# Shaping a minibinder against a DUF2513 domain-containing protein

The starting design is a 70-residue minibinder with two main helices, and it has no reliably predicted position on its target, a DUF2513 domain-containing protein from Bacillota. Every structure and every effect on binding here is computed, not measured.

Target: MKRDFDLIRNILLQIEASTSTNLTIGNFIELAPENILAYHIHLIYEAGFIEAYDITCIGNNYPMYQIQWLTNAGHDYLDAVRNDNIWKDTKDNLLKIGGSASLEVIKTIASNIALKIIGL

Starting design: NLSPEERRQRRLKFFRDEQASVKQEIDDFYDYFDGGAAGGPPSDEEQAENDKLIRHDAVLQAQIEEVEAE

Backbone model:
């Protein structure tokens, strides 16, 4: 499975908007198929963007998480990419370097675009 | 486009279906060890896996109650 950076951004937005500290994959079923959601939630967890409990059982085909909230790192990433215009430009720049990069590089691209918008 | 109520019902169905699967695994664990097929009590690792299932069931129950209260 390839990383879908739009999906990562949308999952982080929904976690931030939620007042529940008890989110699971079922809270995101309108965004993507279950296997794709599980993969991306696992990537978000590995990135250190969420505080969560690992609730994976033997019968699960994928890692399963009980999500509490975004970490500071998760908030910082989301703040860099949340603006629709910045995100569109970030993706356009990402395509110039092959269409994929680390989350840190993506955040850096988005931050640099934001600085240009304000004349810095 | 689904209505807010249709989206709520899809979430409920998802959580309820997942909980039924988890409860079946818990039942299978007890049937295997209490039924004698195992030839002895569960190992610490086998018990820890069942404790994860019990936790997962509790998480799903809380989510179902939250959606029902919406």
């Amino acid at each position: 499975m390839k990383r879908d950076f739009d999906l990562i951004r949308n999952i982080l937005l929904q976690i931030e908007a939620s007042t529940s500290t008890n989110l699971t994959i079922g809270n995101f079923i309108e965004l993507a198929p279950e296997n794709i959601l599980a993969y991306h939630i696992h990537l978000i967890y590995e990135a250190g963007f969420i505080e969560a409990y690992d609730i994976t059982c033997i019968g699960n085909n994928y890692p399963m998480y009980q999500i509490q909230w975004l970490t500071n790192a998760g908030h910082d990433y989301l703040d860099a990419v949340r603006n629709d215009n910045i995100w569109k430009d970030t993706k356009d720049n990402l395509l110039k370097i092959g269409g994929s990069a680390s989350l840190e590089v993506i955040k850096t691209i988005a931050s640099n675009i934001a600085l240009k918008i304000i004349g810095l | 486009n689904l209505s807010p109520e249709e989206r709520r019902q899809r979430r409920l169905k998802f959580f309820r279906d997942e909980q039924a699967s988890v409860k079946q695994e818990i039942d299978d664990f007890y049937d295997y060890f209490d039924g004698g097929a195992a030839g002895g009590p569960p190992s610490d690792e086998e018990q820890a896996e069942n404790d994860k299932l019990i936790r997962h069931d509790a998480v799903l129950q809380a989510q179902i109650e939250e959606v029902e209260a919406e």

Each design is made from, and compared with, the current lead: the best design so far, initially the starting one. All mutations are in the binder.

## Along the two binder helices

Problem: Is F15L, in helix 1, a gain-of-affinity substitution? Without a settled pose, the phenylalanine's partners are unknown.

Solution: No, predicted affinity falls. The binder's placement stays uncertain, so no contact explains the cost of removing the ring.

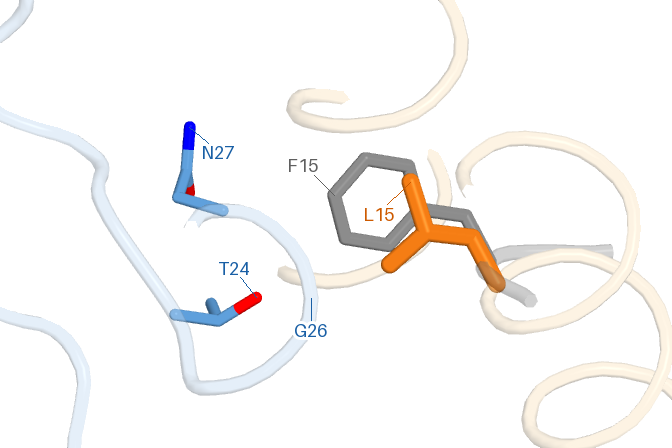
Binder F15L near target T24, G26 and N27, with the old side chain gray, the new one orange and target residues blue. These views use one predicted model apiece and draw its polar contacts as dashes; the text follows the consensus of the predictions, so the two can differ.

Problem: Tighter or looser binding after E25V, which trades a helix 1 acid for a small hydrophobic group?

Solution: Neither, really, in the prediction. No dependable pose emerges, and the mutation is dropped.

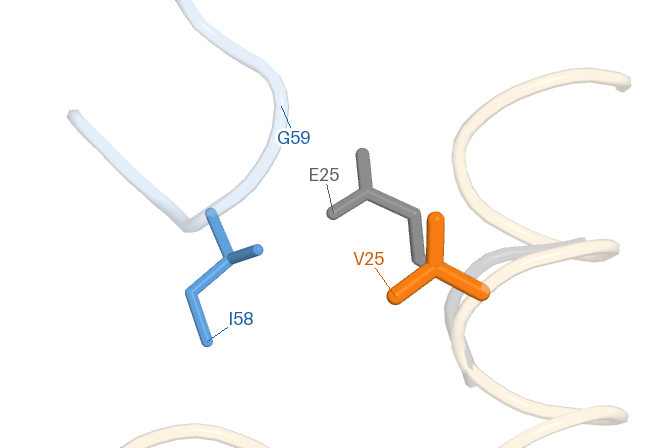
Binder E25V with target I58 and G59.

Problem: Would R55L, which removes a positive charge from helix 2, help or hurt the interaction?

Solution: It is predicted to hurt. Leucine lacks arginine's hydrogen-bonding groups, but with the pose unresolved, no lost partner can be named.

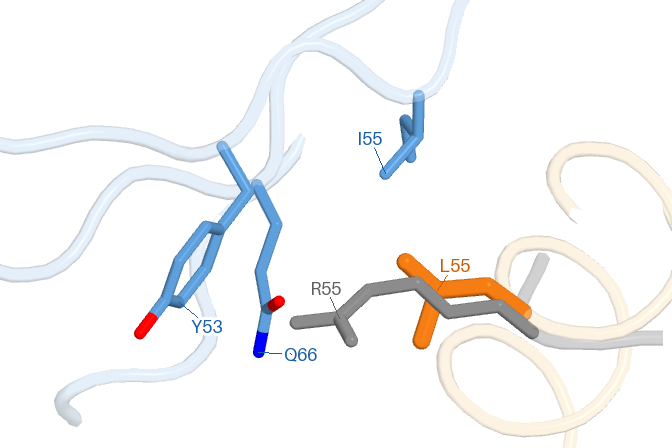
Binder R55L with target Y53, I55 and Q66.

Problem: Is Q63E, which turns a helix 2 amide into an acid, a gain, a loss or neutral for binding?

Solution: A computed loss. Placement remains unclear, though the similar side-chain sizes suggest that the added charge is unwelcome.

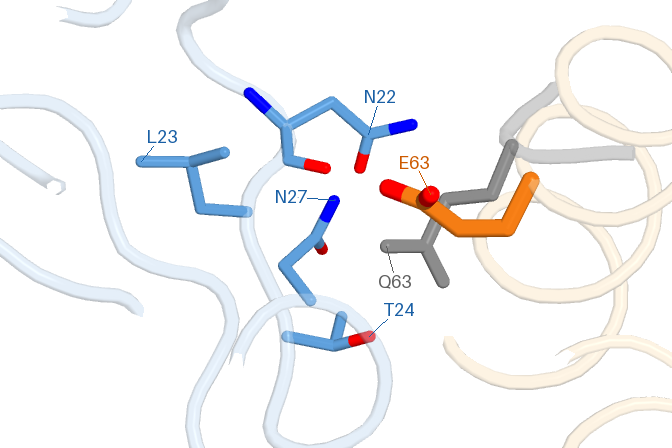
Binder Q63E with target N22, L23, T24 and N27.

Problem: Does R7G, which deletes a side chain early in helix 1, raise affinity?

Solution: No, modelled affinity is about unchanged. The binder still has no definite position, and the arginine stays.

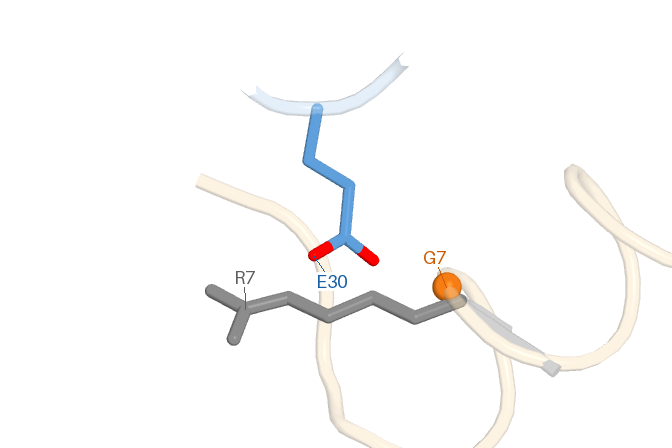
Binder R7G with target E30.

Problem: Is binding tighter or looser after E66F swaps an acid for an aromatic ring late in helix 2?

Solution: Looser, as predicted. Lost charge or added bulk could be responsible, but the pose is too uncertain to tell.

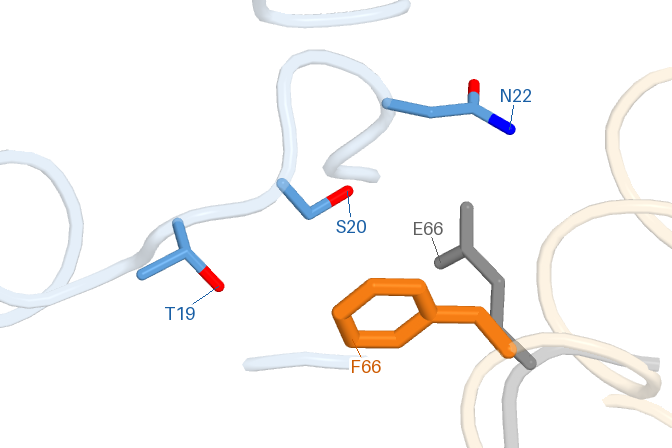
Binder E66F with target T19, S20 and N22.

Problem: Would F15A, which trims phenylalanine to a methyl group, help or hurt?

Solution: Neither, by the prediction, so it is dropped. With no trustworthy pose, it is unclear why alanine is tolerated where leucine is not.

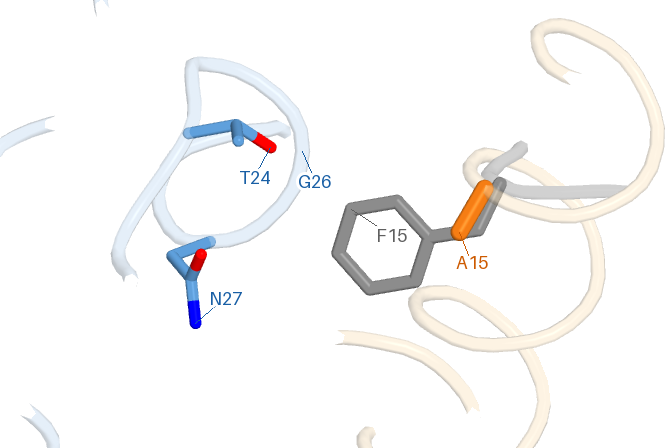
Binder F15A with target T24, G26 and N27.

Problem: Gain, loss or neutral for E25Q, which removes the charge but keeps the shape?

Solution: Neutral for predicted binding. Placement is still unresolved, and the starting design remains the current lead.

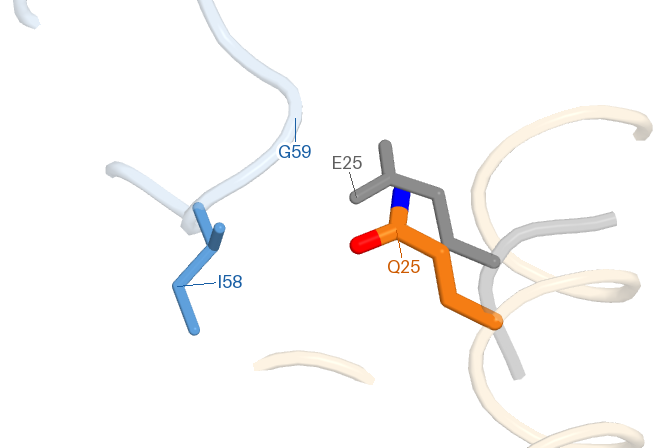
Binder E25Q with target I58 and G59.

Problem: Does affinity improve with Q63A, which shortens a polar side chain in helix 2?

Solution: Yes, predicted affinity improves greatly, and this design becomes the current lead. The binder now adopts a well-defined pose, with its A63 just grazing target N22. So light a contact suggests that the benefit comes from removing an obstructive side chain, perhaps aided by alanine's preference for helices.

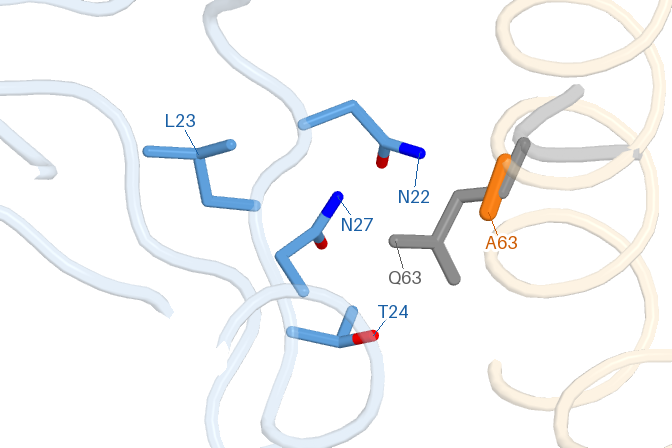
Binder Q63A with target N22, L23, T24 and N27.

## The target's S20 loop, I55 strand and I25 helix

Problem: Binder E66 hydrogen-bonds to target S20. Tighter or looser binding after E66Q?

Solution: Far looser, in the prediction. Glutamine keeps that bond, and binder F15 gains contact with target N27, so the contacts do not explain the drop. Since E66F also fares worse, the negative charge may matter.

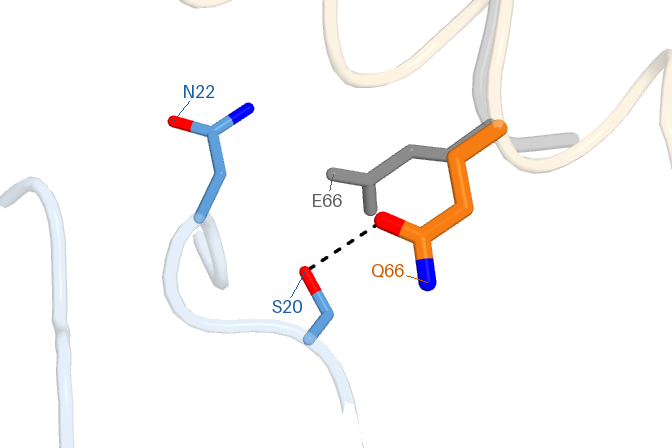
Binder E66Q with target S20 and N22.

Problem: Binder H56 hydrogen-bonds to the backbone of target I55 and nestles against I55, C57 and M64. Would H56L help or hurt?

Solution: It is predicted to hurt badly, and the defined pose disappears. Leucine offers hydrophobic surface but no side-chain hydrogen bond, and this site probably needs both.

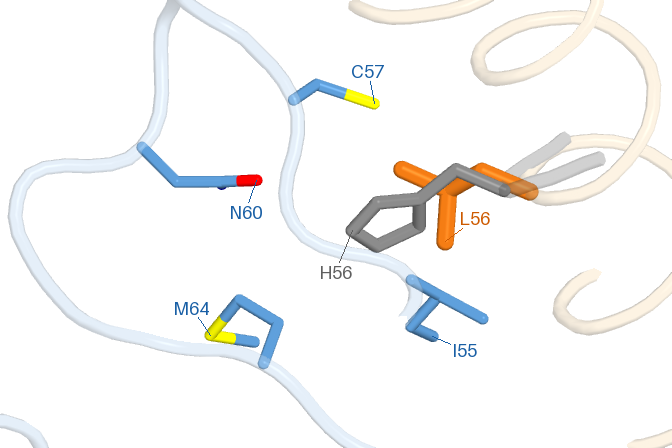
Binder H56L with target I55, C57, N60 and M64.

Problem: Binder F14 lies against target I25, G26, I29 and E34, while binder A63 grazes target N22. Is F14W+A63V a gain, a loss or neutral?

Solution: A large predicted loss, with no reliable placement left. Both side chains grow and either might crowd the interface, but neither can be blamed individually.

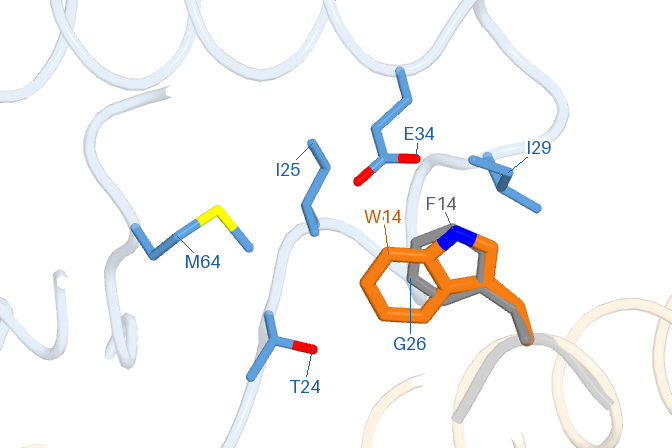
Binder F14W with target T24, I25, G26, I29, E34 and M64.

Problem: Binder A62 only brushes target N22. Is A62S a gain-of-affinity mutation?

Solution: No, computed affinity drops sharply. Serine brushes the same residue, so contacts offer no explanation. Its weaker helix preference, or a hydroxyl left without a partner, may be the cost.

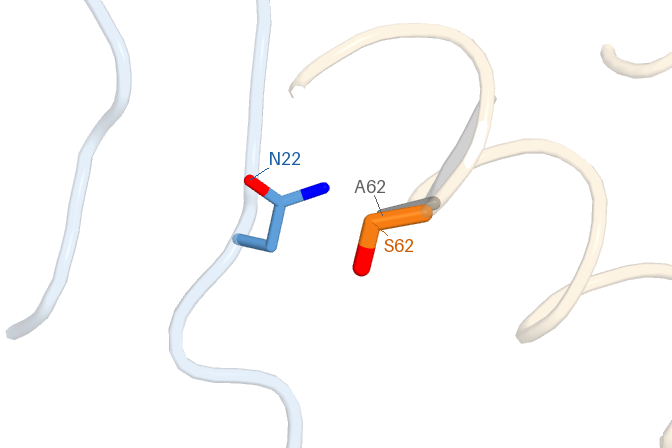
Binder A62S with target N22.

Problem: Binder R7 rests on target E30 and forms a salt bridge with it, while binder H56 engages target I55, C57 and M64. Tighter or looser after R7Y+H56K?

Solution: Much looser, as modelled. Tyrosine still meets target E30, but without the salt bridge. Lysine hydrogen-bonds to target N60 in place of histidine's contacts, and binder V59 loses its contact with target I55. Losses at either site could account for the result.

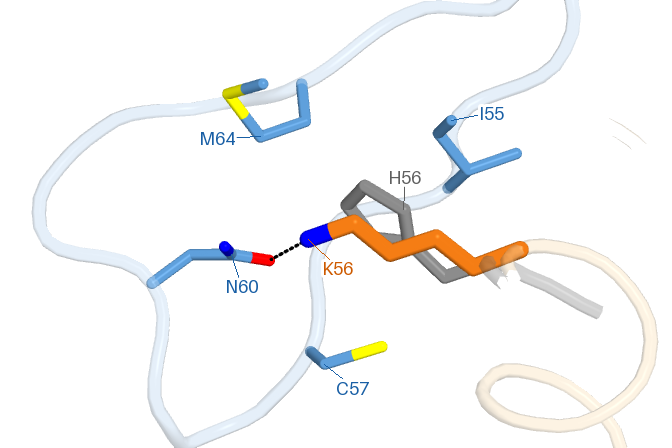
Binder H56K with target I55, C57, N60 and M64.

## The target's C57–I58 loop

Problem: Binder L53 leans on target C57, while binder E65 has no consistent target partner. Would L53A+E65D help or hurt?

Solution: It is predicted to help, and both mutations enter the current lead. Binder A53 only skims target C57, and D65 also lacks a partner. Binder E25 now lies against target C57 and I58 and hydrogen-bonds to the I58 backbone, while binder E49 loses its bond to that backbone. The smaller alanine may let the loop settle toward helix 1, though the two mutations are not tested separately.

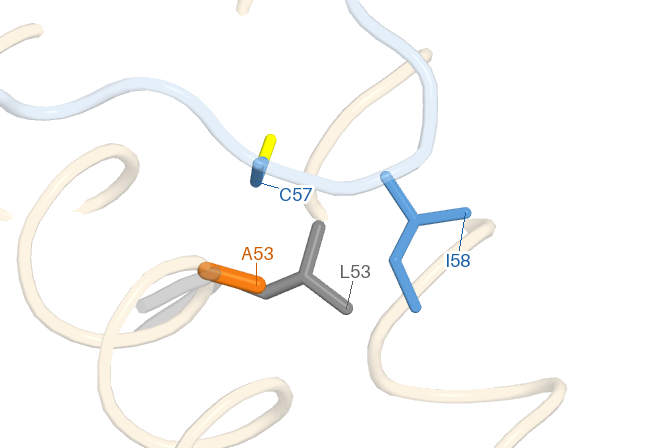
Binder L53A with target C57 and I58.

Problem: In the current lead, binder E25 contacts target C57 and I58 and hydrogen-bonds to the backbones of I58 and G59. Is E25V a gain, a loss or neutral here?

Solution: A predicted gain, and it is carried forward. Valine gives up the hydrogen bonds but sits against target I58, and binder A53 meets target C57 more fully. A hydrophobic group may suit this loop better than an acid, which is costly to strip of water. The same mutation is neutral in the starting design, plausibly because its benefit requires a settled interface.

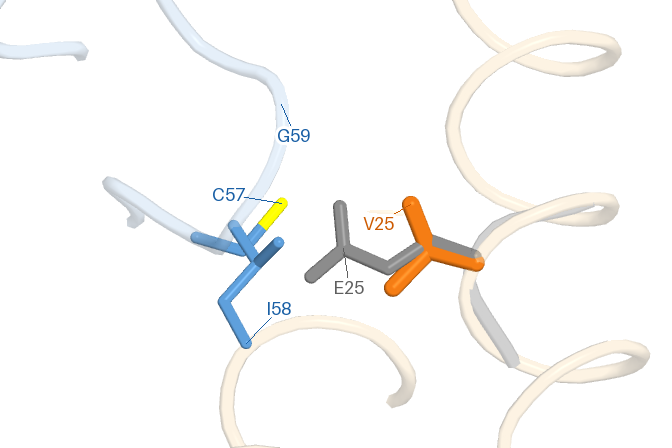
Binder E25V with target C57, I58 and G59.

## The target's I29–E30 loop

Problem: Binder R10, in helix 1, lightly contacts target I29 and E30. Does R10P increase affinity?

Solution: No, it reduces predicted affinity and is dropped. Proline keeps only a faint contact with target I29, and binder R7 no longer rests on target E30. Lacking a backbone NH, proline probably distorts the helix.

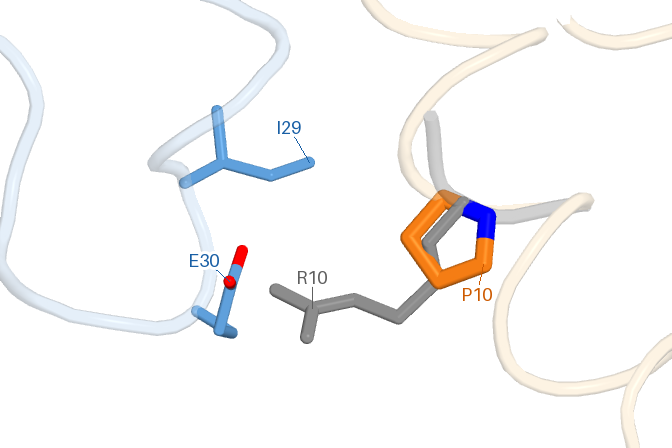
Binder R10P with target I29 and E30.

## The whole interface

The best design overall is E25V+L53A+Q63A+E65D. It has a confidently modelled interface and is predicted to bind far better than the starting design.

Final design: NLSPEERRQRRLKFFRDEQASVKQVIDDFYDYFDGGAAGGPPSDEEQAENDKAIRHDAVLQAAIDEVEAE

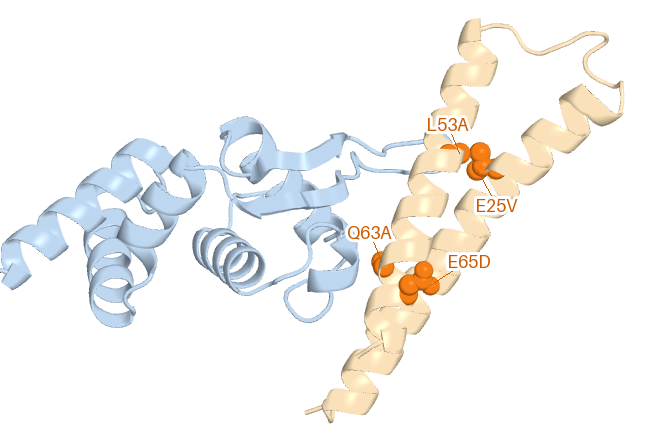
The final complex, with the target pale blue, the binder pale orange and side chains that differ from the start as orange spheres.

On binder helix 2, the predictions favor histidine at 56, which fits against target I55, C57 and M64 while hydrogen-bonding to the I55 backbone and N60. Binder V59 supplies hydrophobic contact with target I55 and Q66, and its backbone bonds to target N22. Charged side chains add hydrogen bonds, from binder R55 to target Q66 and from binder E66 to target S20. Near target N22, alanine is favored at binder positions 62 and 63.

On helix 1, the aromatic binder F14 covers target I25, G26, I29 and E34, while binder R7, R11 and F15 meet target E30, I29 and G26, respectively. The target's C57–I58 loop appears to suit compact nonpolar partners, binder V25 and A53, flanked by binder E49 and K52. Binder E18 lies near the like-charged target E34, a possible weakness left untested.

The predictions argue against replacing binder H56, neutralizing binder E66, placing serine at 62 or a long polar side chain at 63, enlarging 14 and 63 together, or putting proline at 10.